Scientist: What surface does this 73-residue minibinder cover on its target, a NUDIX hydrolase from Chloroflexales?

The target sequence is: MTMPDSSDQITPSIFAVGGVIYRCRRRDGKPEILIIKKRNGFWTLPKGRIEPGEHELVALHREMREETGLRVVIIAAGETLIYPIIKGDTLCTKQVHYFLVRAHGGKLRLSKAEKIERARWCTLRVAMERIHNPRLHPVVRWAAHQLGITLPL

The starting binder is: MARLVKRDGKQYIQTESGTLFRLVYDRREKKFIVYSIGNPRNYVRVTREELKEIVRNANGSDDVELEPIPVEQ

A model of the two together, with the target as the first chain:
């Protein structure tokens, strides 16, 4: 059988969580979010895999700490991005559930294990300009809406 | 490196290890069906844009090219 049938599909999922980490800028209270630059040169949002048996909110706190050094308070659950990848020799569906989280403790630092070269706090508008992957733009727009920020279309 | 290959009129993604994924275009849905030759139940239905992303991701993060930031969403 070379033609697949959707009822017989065996395509593993990889589950992950991601965070739009924000802080309120001290001088005027305006929100800024954290974007990170990986070794490939592209700006993105922090995210990481949920471990087997791990609840997604536990994973979220752990991954934000591992990726950025920050402790966070969860503000809102956003949408899950779903897209195909090849991992090793297997087609998988990657599912990343994004959350809006507030920075609350810890110290920002770059993760060697995640190959993060830079981290920057920026306005929602700058984040839209710098994040190259259009898949993430709806996530940033959602976060801006949650924070009362109007973005251009 | 993973790459698109054509063999006997059929299209595939070949991974670095040599594994083949068959590409079949479905005109009605305007999507590609991508499936593992050795495990045909392992498949996805993808747009052309998603197909490009699969090939880029199979080549690792350093080979990923993202689309430019859109002016309109």
């Amino acid at each position: 059988m070379t033609m697949p049938d959707s009822s017989d599909q065996i395509t593993p999922s990889i589950f992950a969580v991601g965070g739009v980490i924000y802080r309120c800028r001290r001088r005027d209270g305006k929100p800024e979010i954290l974007i990170i630059k990986k070794r490939n040169g592209f700006w993105t949002l922090p995210k990481g895999r949920i471990e087997p048996g791990e609840h997604e909110l536990v994973a979220l706190h752990r991954e934000m700490r591992e990726e950025t050094g920050l402790r966070v308070v969860i503000i809102a659950a956003g949408e899950t991005l779903i897209y195909p990848i090849i991992k090793g020799d297997t087609l998988c569906t990657k599912q990343v559930h994004y959350f809006l989280v507030r920075a609350h403790g810890g110290k920002l630092r770059l993760s060697k294990a995640e190959k993060i070269e830079r981290a920057r706090w920026c306005t929602l508008r700058v984040a839209m300009e710098r994040i190259h992957n259009p898949r993430l733009h709806p996530v940033v727009r959602w976060a801006a809406h949650q924070l009362g920020i109007t973005l251009p279309l | 490196m993973a790459r698109l290959v054509k063999r006997d009129g059929k299209q595939y993604i070949q991974t670095e290890s040599g594994t083949l994924f068959r590409l079949v275009y479905d005109r009605r849905e305007k999507k590609f069906i991508v499936y593992s030759i050795g495990n045909p139940r392992n498949y996805v239905r993808v747009t052309r844009e998603e197909l490009k992303e699969i090939v880029r991701n199979a080549n690792g993060s350093d080979d990923v090219e993202l689309e430019p930031i859109p002016v309109e969403q």

Colleague: It covers the target's N-terminal stretch, roughly Met3 to Thr11, and two strands that display Pro84, Ile86 and Leu91, with Asp89 in the turn between them. A binder helix also reaches the target's Arg135. All structures and binding effects here are model predictions, so experiments might show something different.

Scientist: In the first round, what happens to binding when the binder carries N42R+L66V+Q73E?

Colleague: It is predicted to deteriorate, so the starting design remains the current lead. Binder Asn42 hydrogen-bonds to the backbone of target Ile10 and Leu91, binder Leu66 rests on target Phe42, and binder Gln73 has no steady contact. The variant cannot be placed reliably on the target, and no single substitution can be blamed.

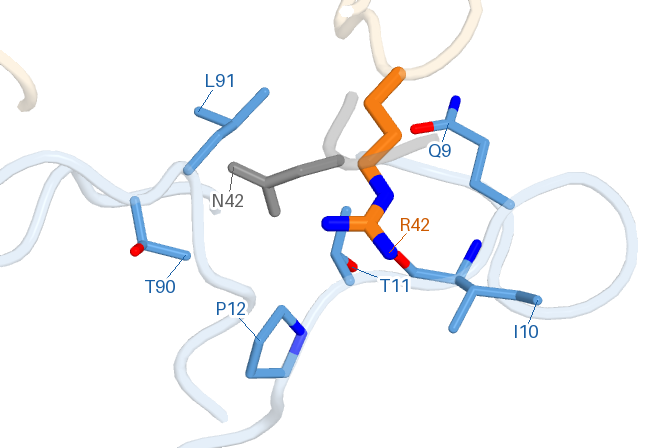
N42R near target Ile10 and Leu91, with the old side chain gray, the new one orange and target residues blue. Here and below, any dashes link polar atoms that lie close in one sampled model; the discussion ignores those that don't recur across predictions.

Scientist: Does R41Q+N42L+E53P represent an improvement?

Colleague: No, a large predicted regression, with no trustworthy binding arrangement. In the lead, binder Arg41 lies against target Asp8 and Ile10, and binder Glu53 forms a salt bridge with target Arg135. Leucine cannot make Asn42's side-chain hydrogen bonds, and proline may disturb the binder's helix, so several causes are plausible.

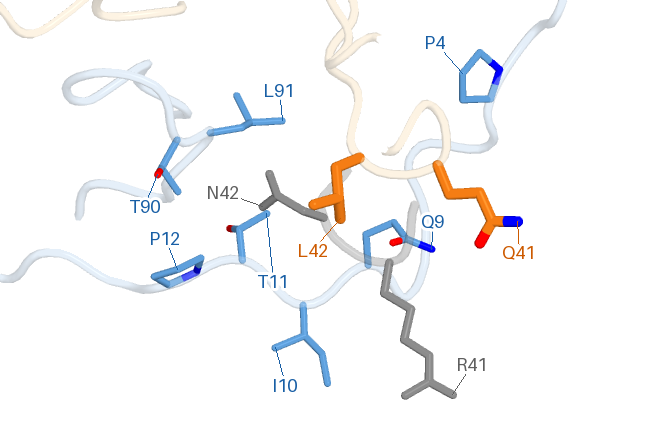
R41Q+N42L near target Gln9, Ile10 and Leu91.

Scientist: Is binding preserved with I37L+G60S+I69L?

Colleague: Yes, essentially preserved in the prediction, and the lead stays. None of these binder loop positions has a steady contact beforehand, and afterwards only Ser60 grazes target Asn40 and Phe42. The binder shifts and its Val46 leaves target Pro84, with no apparent net cost.

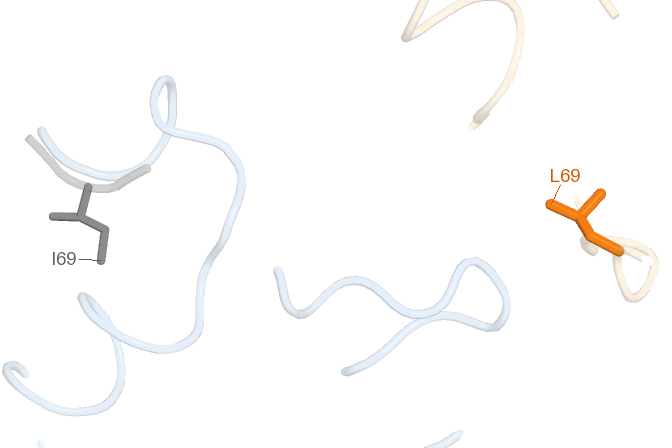
I69L, with the old binder laid onto the new pose and no target residue close enough to draw.

Scientist: Does R27K+K30R+I37V give better affinity than the current lead has?

Colleague: Yes, better predicted affinity, and all three are carried forward. Binder Val37 meets target Met1, where Ile37 had no steady partner, and binder Arg41 gains a hydrogen bond to the backbone of target Asp8. Binder positions 27 and 30 stay off the target. The new contacts may help, but the substitutions' contributions cannot be separated.

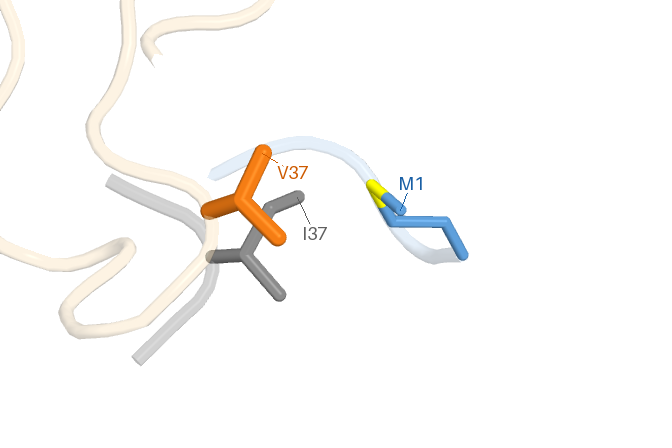
I37V beside target Met1.

Scientist: If E50K+E53F went in, would the complex be more or less stable?

Colleague: Less stable, as modelled. Binder Glu50 rests on target Pro84, whereas Lys50 hydrogen-bonds to the backbone of target Ile82. Binder Glu53 has a hydrogen bond to target Asn133 and a salt bridge to Arg135; Phe53 merely lies against those two and Pro134. Removing acidic groups near an arginine plausibly costs more than the ring returns.

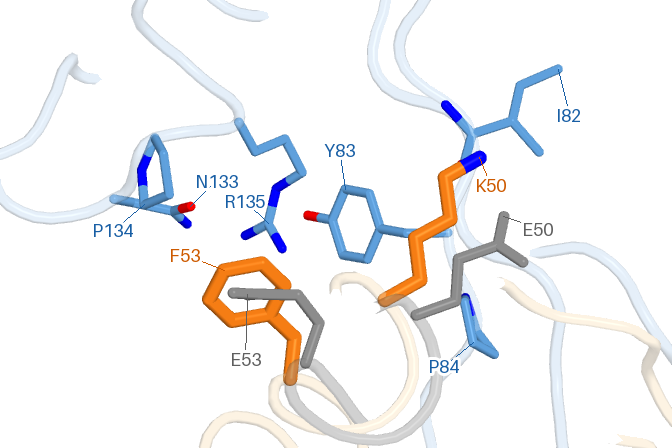
E50K+E53F near target Ile82, Pro84, Asn133 and Arg135.

Scientist: What happens to binding with Y43A?

Colleague: It is expected to deteriorate. Binder Tyr43 nestles against target Pro4, Asp5, Ser6 and Gln9. Its hydroxyl bonds to the backbone of Asp5 and Ser6, while its own backbone bonds to target Gln9 and Thr11. Alanine only brushes Pro4, the binder shifts, and neighbouring contacts disappear. The tyrosine seems to anchor the target's N-terminal stretch.

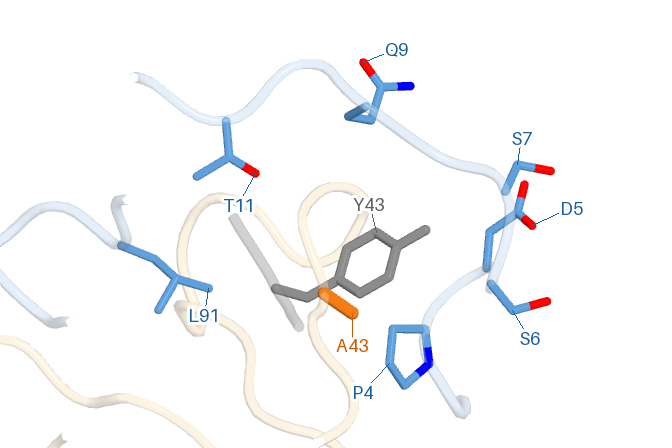
Y43A near target Pro4, Asp5, Ser6 and Gln9.

Scientist: Is N42R+G60S an improvement?

Colleague: No, predicted binding is far worse, and no dependable complex emerges. In this lead, the backbone of binder Gly60 hydrogen-bonds to target Asn40, while binder Asn42 bridges target Ile10 and Leu91. G60S was tolerated in an earlier combination, which points suspicion at N42R.

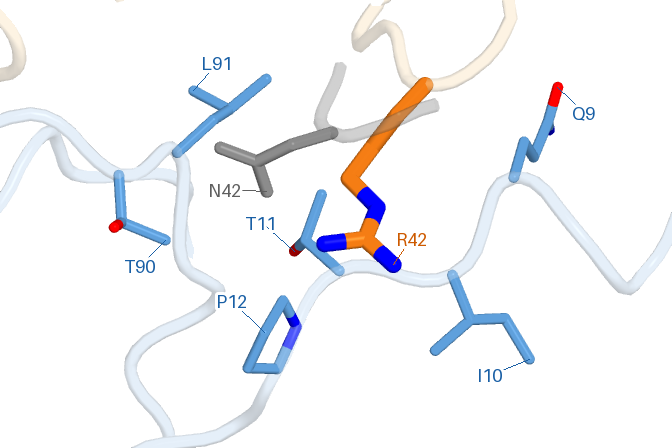
N42R near target Ile10, Thr11 and Leu91.

Scientist: Is binding preserved in the I33Y+N42D+N57A variant?

Colleague: No, it is predicted to fall sharply, and the binder's placement becomes uncertain. Binder Ile33 normally sits against target Met3 and Pro4, and binder Asn57 against target Ile85. Tyrosine may crowd the first site. Aspartate matches Asn42 in size but cannot donate a side-chain hydrogen bond, which may also matter.

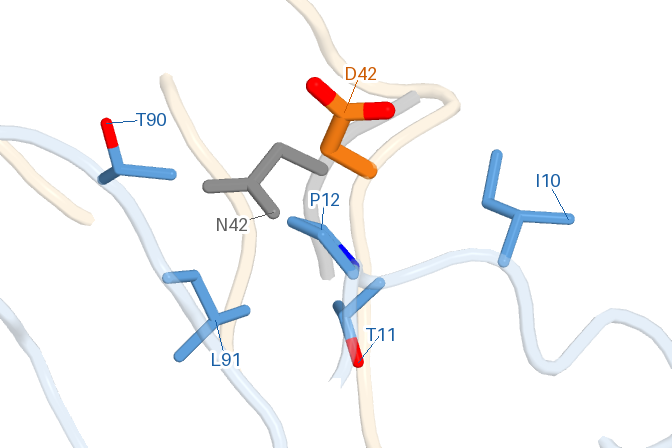
N42D near target Ile10, Thr90 and Leu91.

Scientist: Does D62M give better affinity than the current lead has?

Colleague: Yes, computed affinity is better, and this becomes the lead. Binder Asp62 has no steady partner, whereas Met62 lies across target Asn40, Gly41 and Phe42. A flexible, nonpolar side chain suits an aromatic ring and the exposed backbone around a glycine. That apparently outweighs losing the contact between binder Val46 and target Pro84.

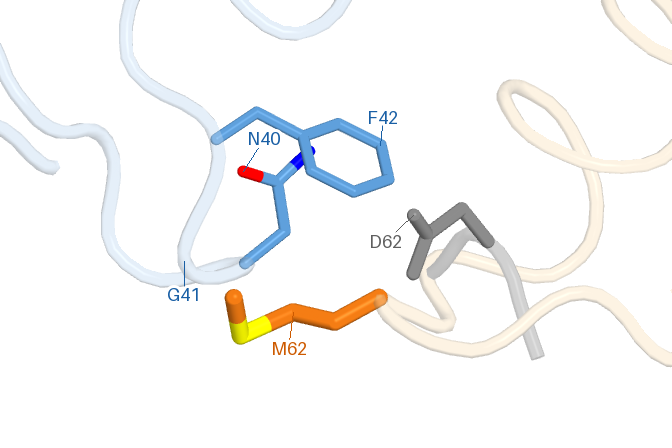
D62M near target Asn40, Gly41 and Phe42, with the old binder laid onto the new pose.

Scientist: Would V44I make the complex more or less stable?

Colleague: Less stable, by prediction. Either side chain touches target Pro84 and Leu91, while binder Met62 trades target Asn40 for His132. The contacts don't clearly explain the loss; perhaps the site is too snug for an extra methyl group.

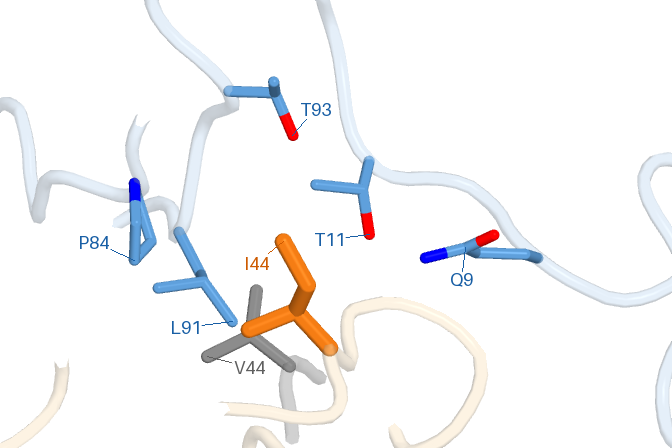
V44I near target Pro84 and Leu91.

Scientist: What happens when the binder carries N42R alone?

Colleague: Predicted binding deteriorates greatly, with no credible docked arrangement. This time the substitution is isolated. The compact amide of binder Asn42 links two separate target segments through the backbone of Ile10 and Leu91, and arginine is probably too long to reproduce that geometry.

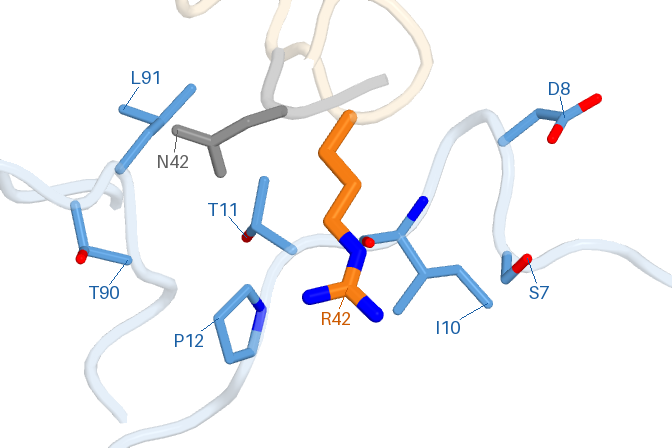
N42R near target Asp8, Ile10 and Leu91.

Scientist: Does Y35M+V37I+M62I represent an improvement?

Colleague: No, a predicted regression. Binder Tyr35 only skims target Leu91, whereas Met35 settles on target Met1 and Pro4. Binder position 37 has no steady contact either way. But binder Ile62 keeps just a glancing touch on target Phe42, and binder Ile13 and Thr15 lose target Ile86 and Asp89, respectively. Those losses may outweigh the gains.

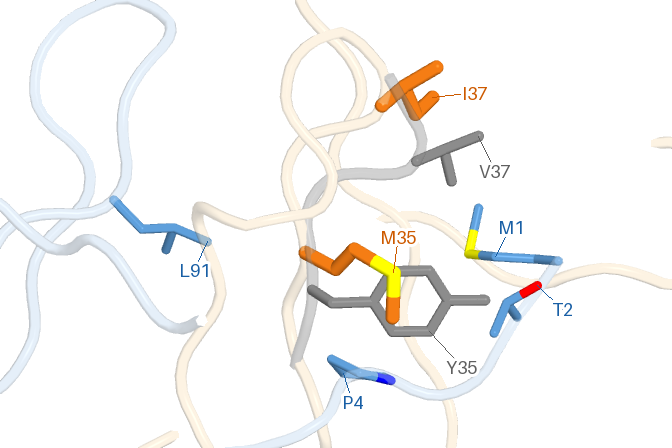
Y35M+V37I near target Met1, Pro4 and Leu91.

Scientist: Is binding preserved with S17Q+T19L+S61H?

Colleague: No, it is reduced in the model. Binder Thr15, Ser17 and Thr19 all hydrogen-bond to target Asp89, and the variant loses every one of those bonds. Gln17 has no steady contact, and Leu19 just leans on the aspartate. Binder position 61 stays marginal. Short hydroxyl side chains appear well suited to surrounding that carboxylate.

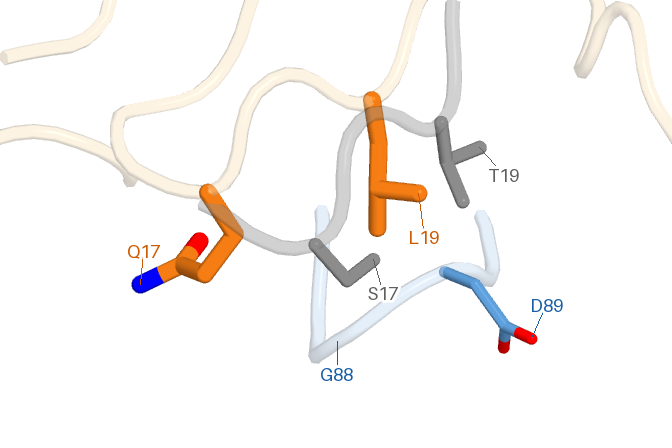
S17Q+T19L near target Gly88 and Asp89.

Scientist: Does V24I+V55I give better affinity than the current lead has?

Colleague: Yes, better predicted affinity, and both are kept. Binder Val24 has no steady contact at this stage, while the longer Ile24 reaches target Met1, a good nonpolar match. Binder Tyr43 loses its backbone bond to target Thr11. Binder position 55 stays off the target, although an effect within the binder cannot be excluded.

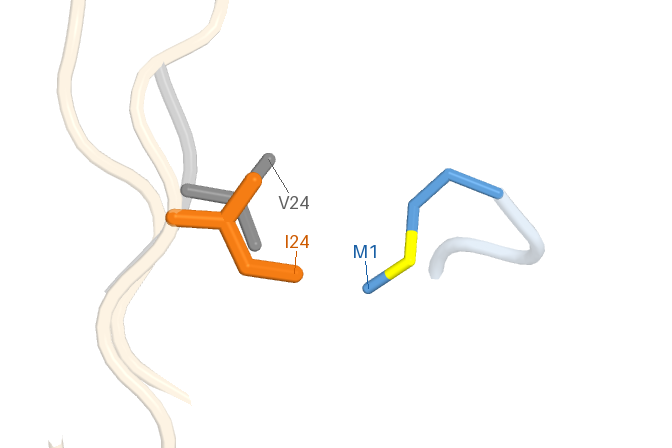
V24I beside target Met1.

Scientist: With I24V+V37I, would the complex be more or less stable?

Colleague: Much less stable, as computed. Binder position 24 moves from target Met1 to Met3, and position 37 still lacks a steady partner. Other contacts actually appear, including a salt bridge from binder Glu53 to target Arg135, so the contacts don't account for so large a drop.

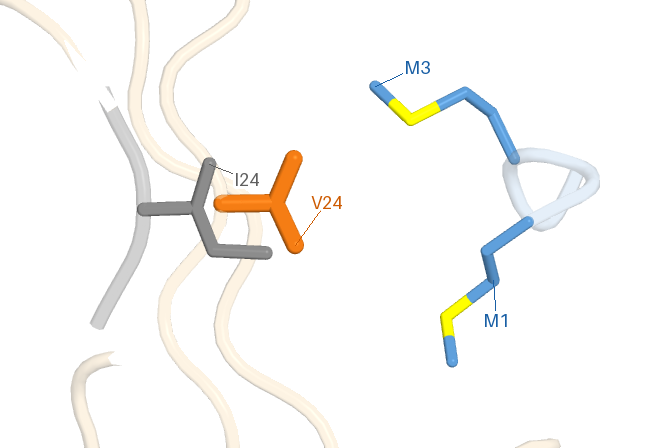
I24V near target Met1 and Met3.

Scientist: What happens to binding with Y35Q+G60N+E65N?

Colleague: It is predicted to stay level, so the lead is unchanged. Binder Gln35 rests on target Pro4 just as Tyr35 does, suggesting that the ring is dispensable. Binder position 60 still only grazes target Asn40, adding a light touch on Lys115, and position 65 remains uninvolved.

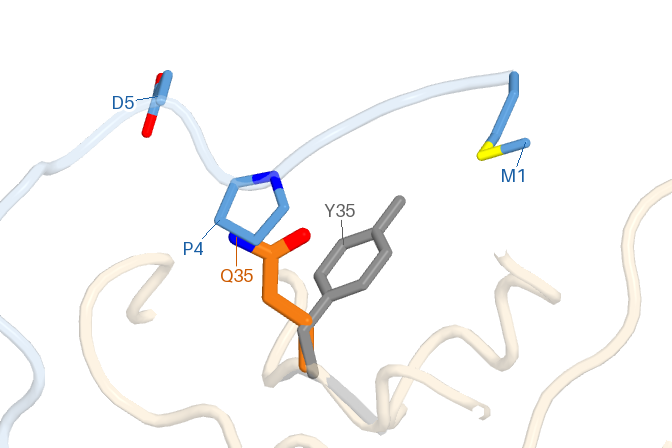
Y35Q near target Met1, Pro4 and Asp5.

Scientist: Is F21R+R22I+M62L an improvement?

Colleague: No, a large predicted regression, and the variant has no reliable position on the target. Binder Phe21 is surrounded by target Ile86, Asp89, Thr90 and Leu91, and putting a charge against that isoleucine and leucine is probably costly. However, binder Met62, on target Gly41 and Phe42, changes too, as does binder Arg22, which brushes target Met1.

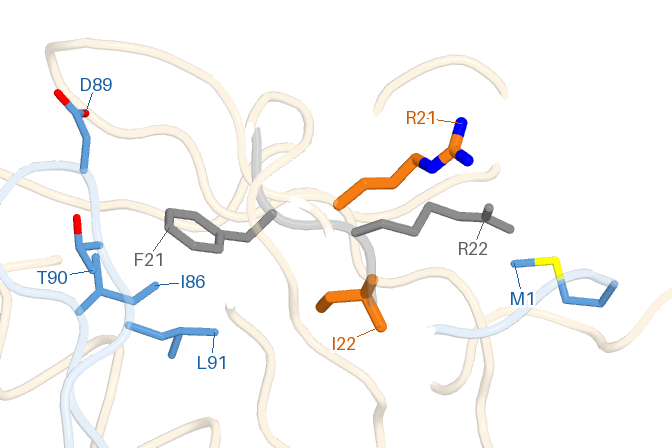
F21R+R22I near target Met1, Ile86 and Leu91, with the variant laid onto the earlier design's pose.

Scientist: Is binding preserved with F21A+V34L+N42D?

Colleague: No, it is predicted to be greatly reduced, again without a convincing complex. All three original binder residues touch target Leu91. Alanine could leave a cavity, leucine could crowd the site, and aspartate lacks the amide donor, but their effects cannot be told apart.

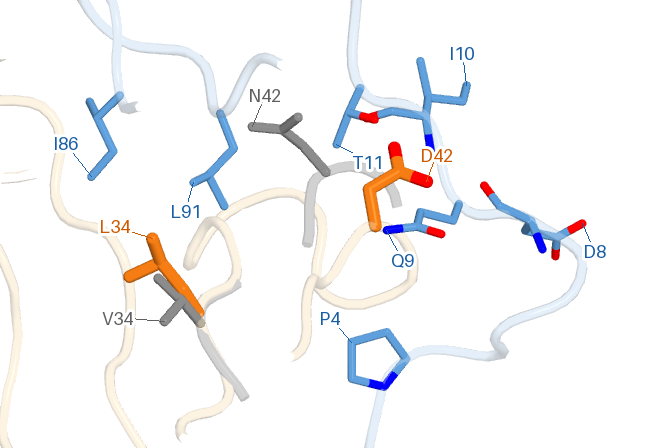
V34L+N42D near target Ile10, Ile86 and Leu91, with the variant laid onto the earlier design's pose.

Scientist: Does A2V+Y35Q+N57E give better affinity than the current lead has?

Colleague: Yes, modelled affinity is better, and all three are kept. Binder Asn57 scarcely reaches target Tyr83 and Ile85, whereas Glu57 forms a salt bridge with target Arg135. Binder Gln35 retains target Pro4, and position 2 stays clear. Binder Asp26 and Ile33 also pick up target Met3 and Pro4, respectively. The charge pair is a plausible contributor, though it isn't tested alone.

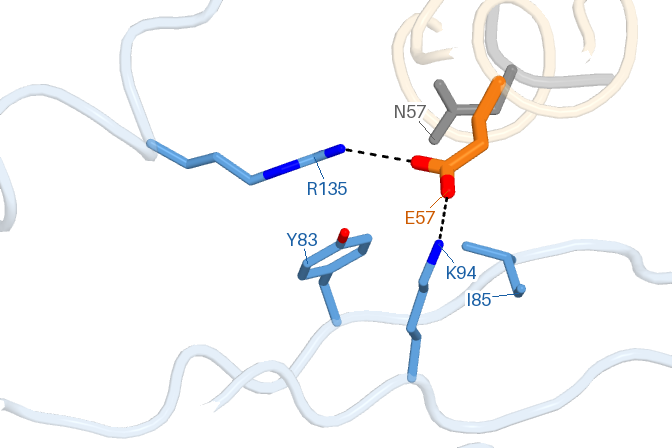
N57E near target Tyr83, Ile85 and Arg135.

Scientist: Which design is best overall?

Colleague: That latest lead, which is predicted to bind far better than the starting design. It carries A2V+V24I+R27K+K30R+Y35Q+I37V+V55I+N57E+D62M.

Its sequence is: MVRLVKRDGKQYIQTESGTLFRLIYDKRERKFIVQSVGNPRNYVRVTREELKEIIREANGSMDVELEPIPVEQ

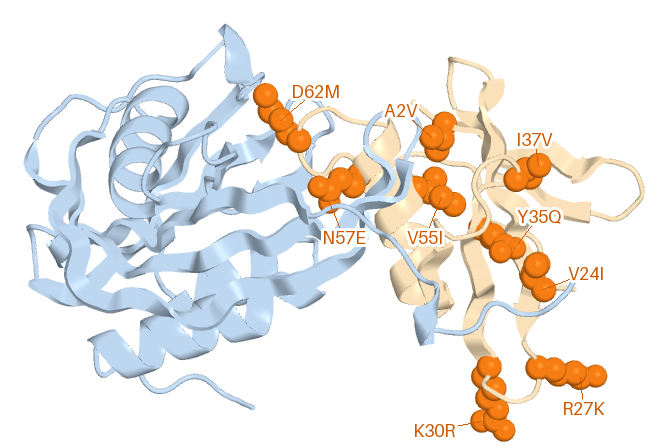
The final complex, with the target pale blue, the binder pale orange and side chains that differ from the start as orange spheres.

Scientist: So what does this target want from a binder?

Colleague: The clearest evidence comes from single substitutions. The predictions favor binder Asn42 to bridge the backbone of target Ile10 and Leu91, and binder Tyr43 to hold the N-terminal stretch with its ring and hydroxyl. They prefer valine over isoleucine at binder position 44, against target Pro84 and Leu91, and methionine over aspartate at binder position 62, against target Phe42.

With less certainty, because those substitutions come in groups, they favor the aromatic binder Phe21 on target Ile86 and Leu91, and small hydroxyl side chains at binder positions 15, 17 and 19 around target Asp89. They also favor the nonpolar binder Ile24 beside target Met1 and Met3, and glutamates at binder positions 53 and 57 facing target Asn133 and Arg135.

Binder position 35 appears to accept glutamine in place of tyrosine. What the predictions argue against is replacing the binder's Asn42, removing its rings at 21 and 43, or trading the polar partners of target Asp89 and Arg135 for nonpolar bulk.